Designing a minibinder for a Veillonella xanthine dehydrogenase subunit

A loop leucine, a hydrophobic spot among acidic neighbours, marks this site on the target, putative xanthine dehydrogenase subunit A from Veillonella. The binder is a helical protein of 78 residues. Nothing here is measured: all structures and effects on binding are computed.

Target sequence: METIYDVMKDRLQLTETTLMVTVLSGPRQGDKTIYAEDGSVLYGTPIEGFMVDKAKLNSLCMVGEAECFVQPVENDPSVLVLGAGHVSRAITDLLLFIGCRVTVVDDRPEYVVPEFFDERVTRKCLPLENFKNELPLDEYNGFIIVTRAHEYDNVCLEQLRDYLPTYMGVMGSQKRIHYAFEVLREQGWTQEELDMVYAPIGLDLGAQTPEEIALSIVSEYLAVVRGKKGGSLRKGRVSHES

Starting binder: SRRRPVSPETARRAREVLAPRSRLAQRLLERFIGELLNPNQRRSPKAIIAAFGRRAAREDGLKDDEATRRAIEILEAD

This is the structural model for those sequences.
């Protein structure tokens, strides 16, 4: 017998929107029905008169005389951070702050100790040359590569190449990035694939400290996953004044 | 440059051409089809389908270059 939890777990593996409708009043108060985008009922009893409408997500609606709440079935965003240096500690703190789940990986066990990271951070000690089979790489919407040495950057990127996170970034100087990308081109990466990598990582905030650098990185991540460029909101006034 | 999401009807046609037999490859296909519909995904439809082909071949042994080519043709006509 399939439970509501089993259905939700399966739907979390998909990028298709899944809706959960909770009846808040009337004879069915407390009932939950799960819908696919096309209106198919995946769990529970159909709510008579309900029509799937993605514009009504996270809202109350009336269906007949019953008040219902419509919400998406989704996890918090999950981000993979490769490298566990000082910048990584601040990155993971900020990602947690904005509501992400976070995994940090380094191949040096002394860098992934509990003392350096919030208890909510998943810490893994894994080889940077061979981690892809040890991590649920399809479940992350972001990859942040901040390894200790440039030769690990490309080894990480090759393992991540065919995974399609919304955000993927690599820390490094312009010169280090240029060299790394030339090597990737020689290994068959297209310019389109390289253009999807945010490198050097982060918004240009004049960041200098590990905390400021982390802020620039997490701000870029947030802008990208929200479909925004990270510009100043005052630009609307400037564009209007042109 | 700006990239627009593939229409749901075009994604369905691409799914039909790419429909693999194994359950594992079907879950992978659905993820990649979802990215065709994702408005925040910046990768081209061609790049998405190419990535699917490489992953299916590597992980499930499902190499089908003809299906990949046909799917790309459907997406390019959208």
């Amino acid at each position: 017998m399939e439970t509501i939890y089993d259905v939700m777990k399966d739907r979390l593996q998909l990028t298709e929107t899944t809706l959960m409708v909770t009846v808040l009043s009337g004879p069915r108060q407390g009932d939950k029905t799960i819908y696919a985008e096309d209106g198919s009922v995946l769990y529970g009893t159909p709510i008579e008169g309900f029509m799937v409408d993605k514009a009504k997500l996270n809202s109350l609606c009336m269906v007949g005389e019953a008040e219902c709440f419509v919400q998406p079935v989704e996890n918090d965003p999950s981000v993979l951070v490769l490298g566990a240096g000082h910048v990584s500690r601040a990155i993971t703190d900020l990602l947690l702050f904005i509501g992400c789940r976070v995994t940090v990986v380094d191949d040096r066990p002394e860098y992934v100790v509990p003392e350096f990271f919030d208890e909510r951070v998943t810490r893994k000690c894994l080889p940077l040359e061979n981690f892809k089979n040890e991590l649920p790489l399809d479940e992350y919407n972001g990859f942040i590569i901040v390894t200790r040495a440039h030769e690990y950057d490309n080894v990480c990127l090759e393992q991540l190449r065919d995974y399609l996170p919304t955000y993927m970034g690599v820390m490094g100087s312009q010169k280090r990035i240029h060299y790394a990308f030339e090597v990737l081109r020689e290994q068959g990466w297209t310019q389109e694939e390289l253009d999807m990598v945010y490198a050097p990582i982060g918004l240009d905030l004049g960041a200098q400290t590990p905390e400021e650098i982390a802020l620039s990185i997490v701000s870029e991540y947030l802008a990208v996953v929200r479909g925004k460029k990270g510009g100043s909101l005052r630009k609307g006034r400037v564009s209007h004044e042109s | 440059s700006r990239r627009r999401p593939v229409s749901p009807e075009t994604a369905r046609r691409a799914r039909e051409v790419l429909a693999p037999r194994s359950r594992l490859a079907q879950r992978l296909l659905e993820r990649f089809i979802g990215e065709l519909l994702n408005p925040n995904q910046r990768r081209s439809p061609k790049a998405i389908i190419a990535a699917f082909g490489r992953r299916a071949a590597r992980e499930d042994g499902l190499k089908d270059d003809e299906a990949t080519r046909r799917a790309i043709e459907i997406l390019e006509a959208d």

That leucine is target L164, and binder F32, E35, R43 and I48 begin by resting against it. Nearby, binder R54, R55 and R58 on helix 3 form salt bridges to an acidic patch made of target D138, D162 and E193. Every swap is in the binder, and each variant is built from and compared with the current lead, initially the starting design.

1. What happens with R42A/R54W/R55W, which replaces arginines in helix 3 and the loop before it? Prediction: The modelled interaction gets much weaker. In the current lead, R42 lies against target M196 and hydrogen-bonds to Y198, while R54 pairs with target D162 and E193, and R55 with target D138. Alanine lacks the reach and tryptophan the charge to do the same. The variant cannot be placed reliably, so those losses are inferred, and no single swap can be blamed.

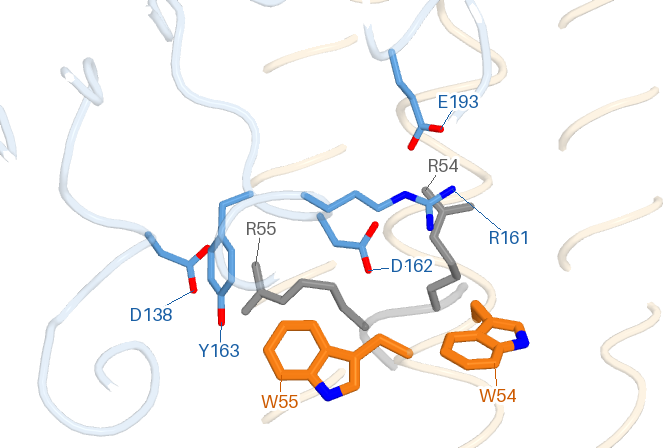
R54W/R55W is shown with target D138, D162 and E193, with old side chains in gray, new ones in orange and target residues in blue. Only one of the repeated predictions is pictured each time, with dashes for its possible hydrogen bonds; the text follows the consensus of the predictions, so the two can differ.

2. How does R31H/S44T, in helix 2 and the following loop, fare? Prediction: This variant is expected to be a much weaker binder. R31 hydrogen-bonds to the backbone of target D138, and S44 to target E192. Histidine may fall short of that backbone, and threonine's extra methyl may crowd the loop, but there is no dependable pose to settle it.

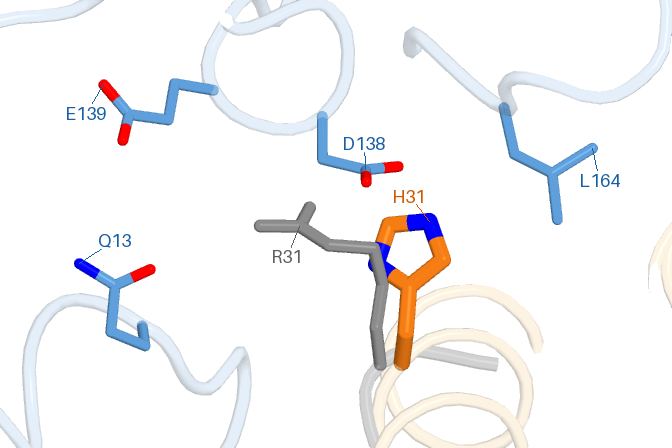
R31H is shown with target Q13, D138, E139 and L164.

3. What does A47H/R54Y do on helix 3? Prediction: A much weaker binder is expected. A47 only grazes target E192, whereas R54 forms salt bridges with target D162 and E193. The variant's position is uncertain. Tyrosine's lack of charge is a plausible cause, though the histidine may contribute.

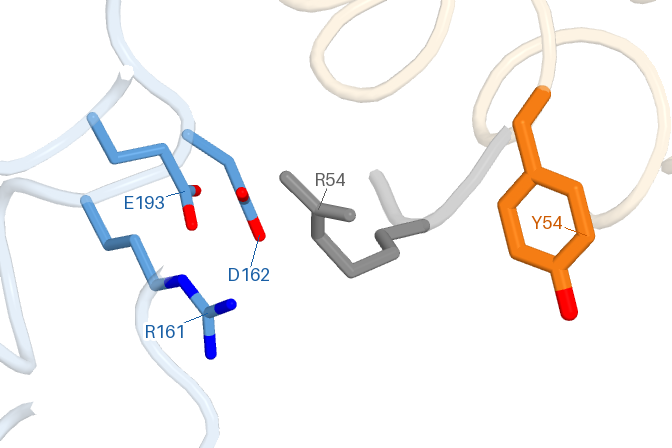
R54Y is shown with target R161, D162 and E193.

4. What follows from R42K/R70E, in the central loop and helix 4? Prediction: The modelled interaction gets weaker. R42 meets target M196 and Y198, while R70 has no regular partner. Lysine keeps the charge but loses arginine's flat, hydrogen-bonding tip, which may matter here. With no trustworthy pose, the charge reversal at binder position 70 also remains a suspect.

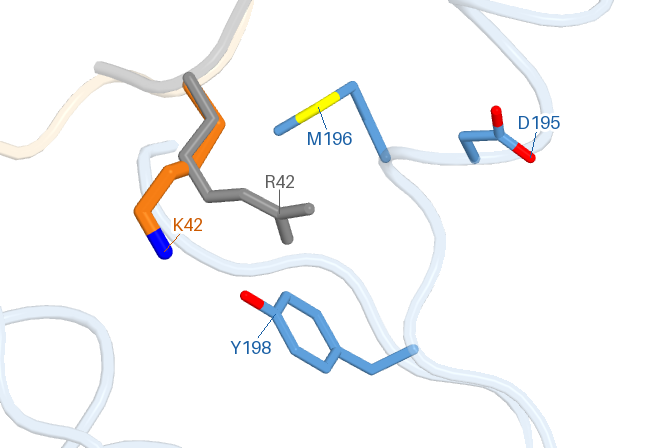
R42K is shown with target D195, M196 and Y198.

5. How does E30S/R55F, spanning helices 2 and 3, compare? Prediction: It is expected to be a far weaker binder. E30 merely brushes target T15, but R55 pairs with target D138 and lies along D162 and Y163. Phenylalanine could offer packing but no salt bridge, which seems the likelier problem, although the new contacts are unresolved.

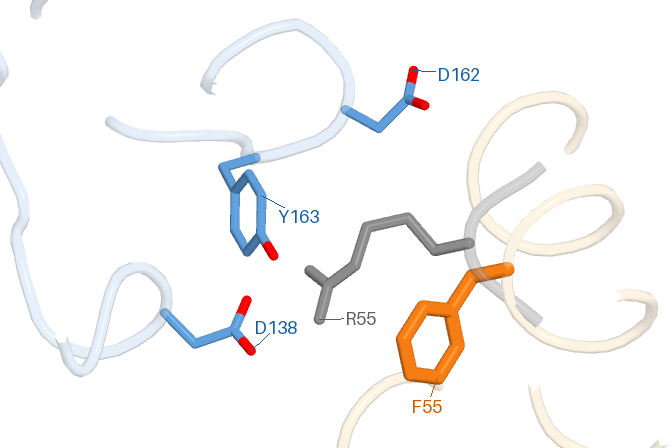
R55F is shown with target D138, D162 and Y163.

6. What is the effect of R27K/E35K/E59I on the same helices? Prediction: A weaker binder is expected. R27 has no lasting contact, E35 rests on target L164, and E59 hydrogen-bonds to target Y163. Isoleucine's side chain cannot make that bond, and K35 adds positive charge to an arginine-rich face. Either could hurt, but no clear binding arrangement emerges.

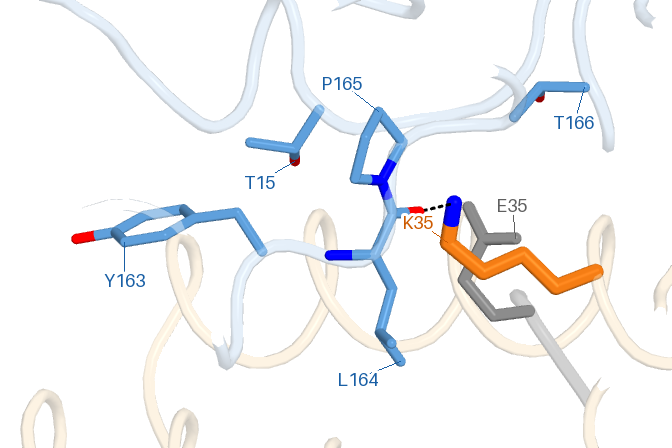
E35K is shown with target T15, Y163, L164, P165 and T166.

7. Where does L24S/A47L/D65S, across helices 2, 3 and 4, leave the design? Prediction: The modelled interaction gets much stronger, and this variant becomes the current lead. Where A47 hardly reaches target E192, L47 sits against both E192 and E193. Glutamate has a hydrocarbon stem behind its charge, which a leucine can cover. Binder positions 24 and 65 lack steady contacts before and after, so A47L is the most visible explanation, but it is never tested alone. All three swaps carry forward.

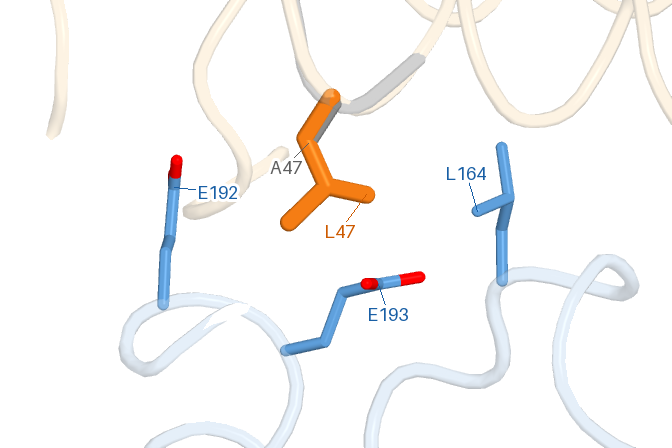
A47L is shown with target L164, E192 and E193.

8. What comes of E30V/R55V/R58N in helices 2 and 3? Prediction: The variant is expected to be a much weaker binder. E30 has no stable partner in the current lead, but R55 forms a salt bridge with target D138, and R58 with target D162. No convincing pose is found, plausibly because neutral valine and asparagine leave those acids unmatched.

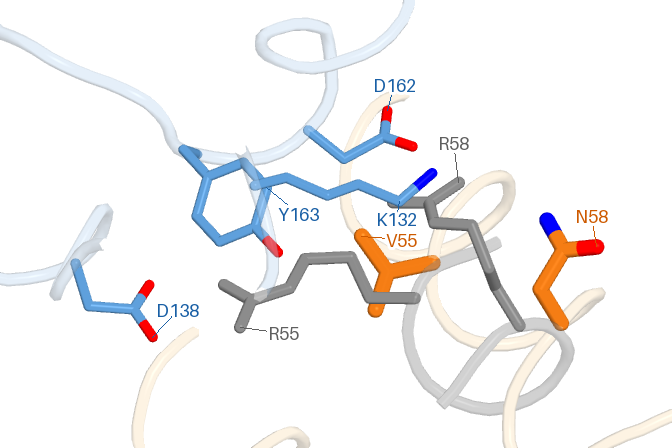
R55V/R58N is shown with target K132, D138, D162 and Y163.

9. What about L62F/K63D, in the loop after helix 3? Prediction: A stronger binder is expected, and both swaps join the current lead. Neither position engages the target steadily, before or after. The binder shifts, however, bringing its R2 against target Y5, its P8 against target G30 and its I33 against target F69. The loop may act indirectly through the binder's shape, though the contacts do not show how.

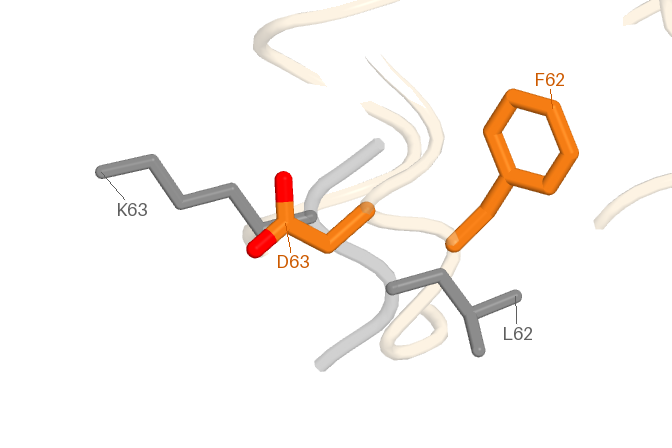
L62F/K63D is shown, with no target residue close enough to draw.

10. How does the design respond to G34H/P39I, in helix 2 and the central loop? Prediction: The modelled interaction gets weaker. The backbone of G34 hydrogen-bonds to target Q71, and P39 nestles among target I4, Y5, M8, M20 and K32. In the variant, H34 only skims target T15, I39 has no steady contact, and a shift in pose removes the packing of binder R2 and P8. Tiny glycine and rigid proline probably allow a close fit at this largely hydrophobic patch.

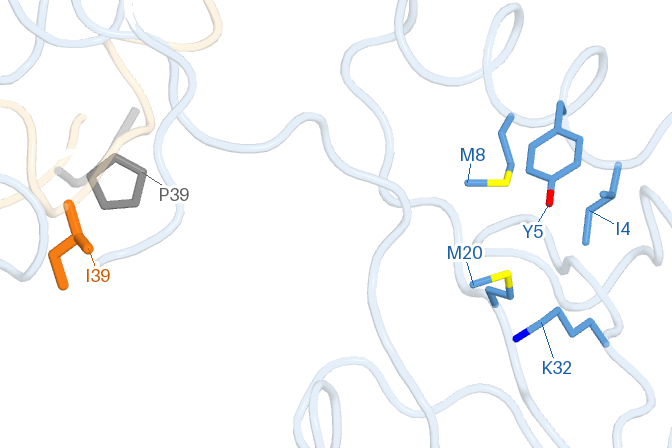
P39I is shown with target I4, Y5, M8, M20 and K32.

11. What results from L37N/R42P/D60E, running from helix 2 to helix 3? Prediction: This is expected to be a much weaker binder. L37 leans on target F69 and hydrogen-bonds through its backbone to target K32, whereas polar N37 just grazes target T15. P42 touches target T166 and M196 but loses arginine's hydrogen bonds to T166 and Y198. Binder position 60 stays uninvolved. The pose moves, and new contacts from binder E35 and Q41 to target L164 apparently cannot offset these losses and the release of binder R2 and P8.

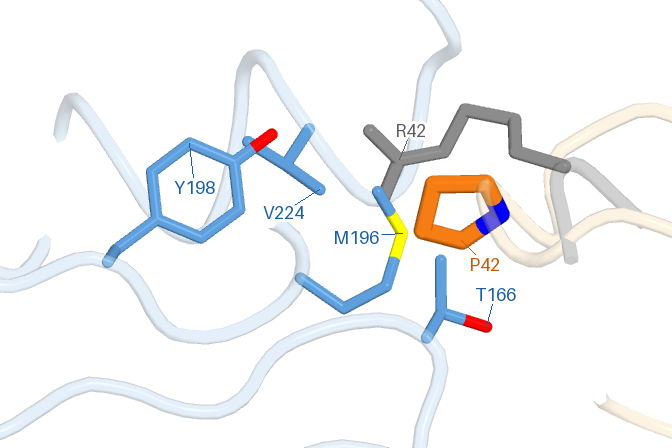
R42P is shown with target T166, M196, Y198 and V224.

12. How does R15K/E30Y, in helices 1 and 2, turn out? Prediction: The modelled interaction gets weaker. K15 rests on target L60 as R15 does. Y30 keeps glutamate's contact with target F69 but exchanges target N58 for L60. A ring beside these hydrophobic residues looks reasonable, and the contacts do not readily explain the decline.

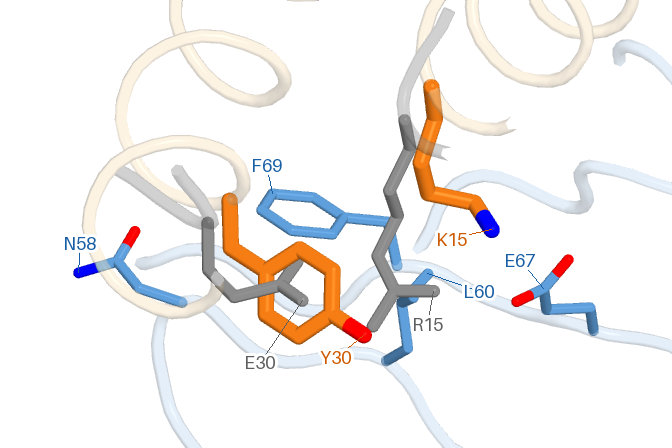
R15K/E30Y is shown with target N58, L60, E67 and F69.

13. What does P8F/E9V do in helix 1? Prediction: A weaker binder is expected. F8 meets target L24, Q29 and G30 just as P8 does, while V9 loses only glutamate's faint touch on target L24 and Q29. The contacts explain little. Perhaps proline suits the start of this helix, or valine, a poor helix former, unsettles it.

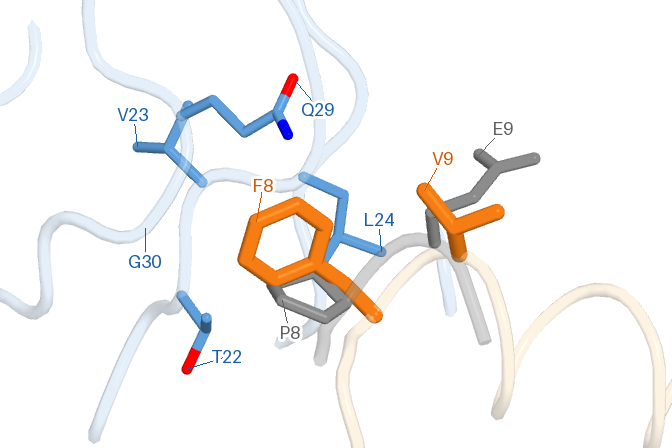
P8F/E9V is shown with target T22, V23, L24, Q29 and G30.

14. How does P8S/R54D, in helices 1 and 3, fare? Prediction: The modelled interaction gets far weaker. P8 covers target L24, Q29 and G30, and R54 pairs with target D162 and E193. Aspartate would ease the repulsion from nearby target R161 but set a negative charge against those acids. That may be the larger cost, although the pose is uncertain and serine may share the blame.

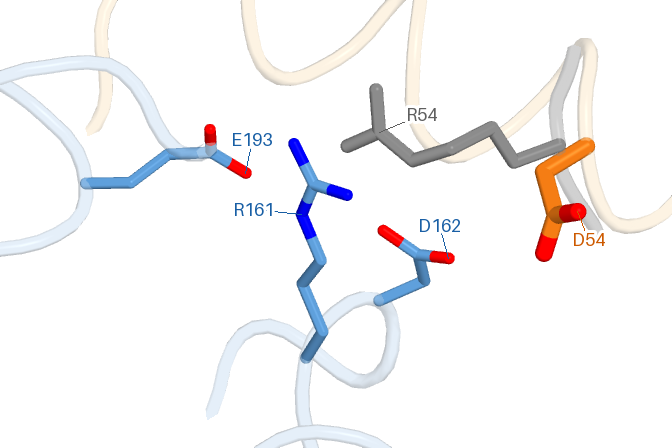
R54D is shown with target R161, D162 and E193.

15. What happens with I33V/N40I, in helix 2 and the central loop? Prediction: The variant is expected to be a much weaker binder. I33 contacts target F69, and N40 target M8. Valine shortens the reach, and isoleucine may resist a loop shape that asparagine allows. The variant has no reliable pose, and these modest contacts alone do not account for so large a change.

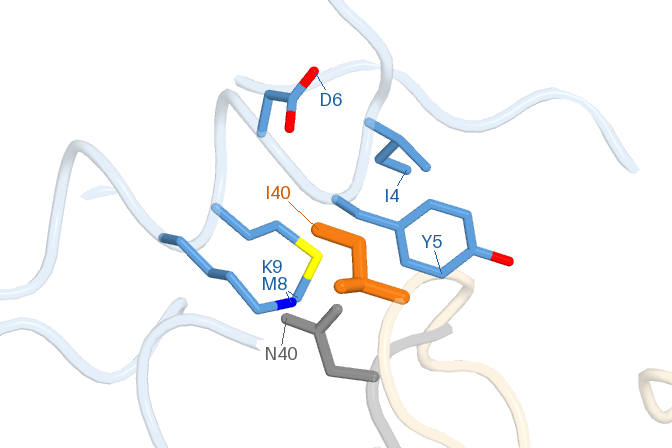
N40I is shown with target I4, Y5, D6, M8 and K9.

The best design is variant 9, which carries L24S/A47L/L62F/K63D/D65S and is expected to be a much stronger binder than the start, with a confidently modelled interface.

Final binder: SRRRPVSPETARRAREVLAPRSRSAQRLLERFIGELLNPNQRRSPKLIIAAFGRRAAREDGFDDSEATRRAIEILEAD

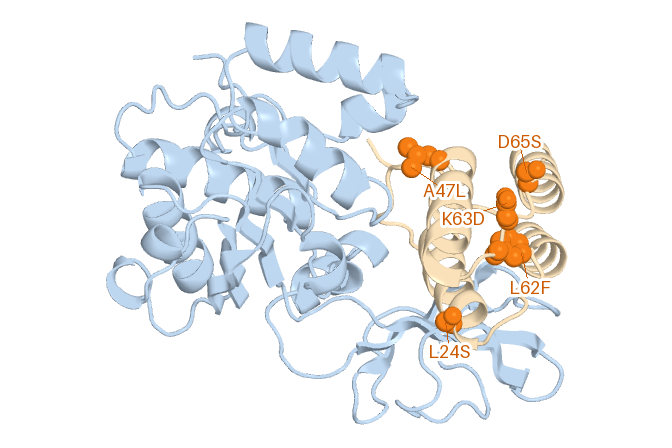
The final complex is shown with the target in pale blue, the binder in pale orange and side chains that differ from the start as orange spheres.

For this target, the predictions favor positive charge facing D138, D162 and E193, supplied by binder R54, R55 and R58. They favor hydrophobic cover for target L164 from binder F32, I48 and A51, and probably a leucine at binder position 47 against target E192 and E193. Hydrogen bonds from binder R31, R42, R43, S44 and E59 surround this core.

The favored pose also seats binder P39 in the patch around target M8, lays the aliphatic binder residues I33 and L37 on target F69, and keeps binder G34 and P8 close against the surface. The predictions argue against neutral or acidic replacements for the helix 3 arginines, aromatic ones included, and against reshaping the central loop, where even conservative swaps appear only in variants modelled as weaker. Because the swaps come in groups, each single-position preference remains an inference.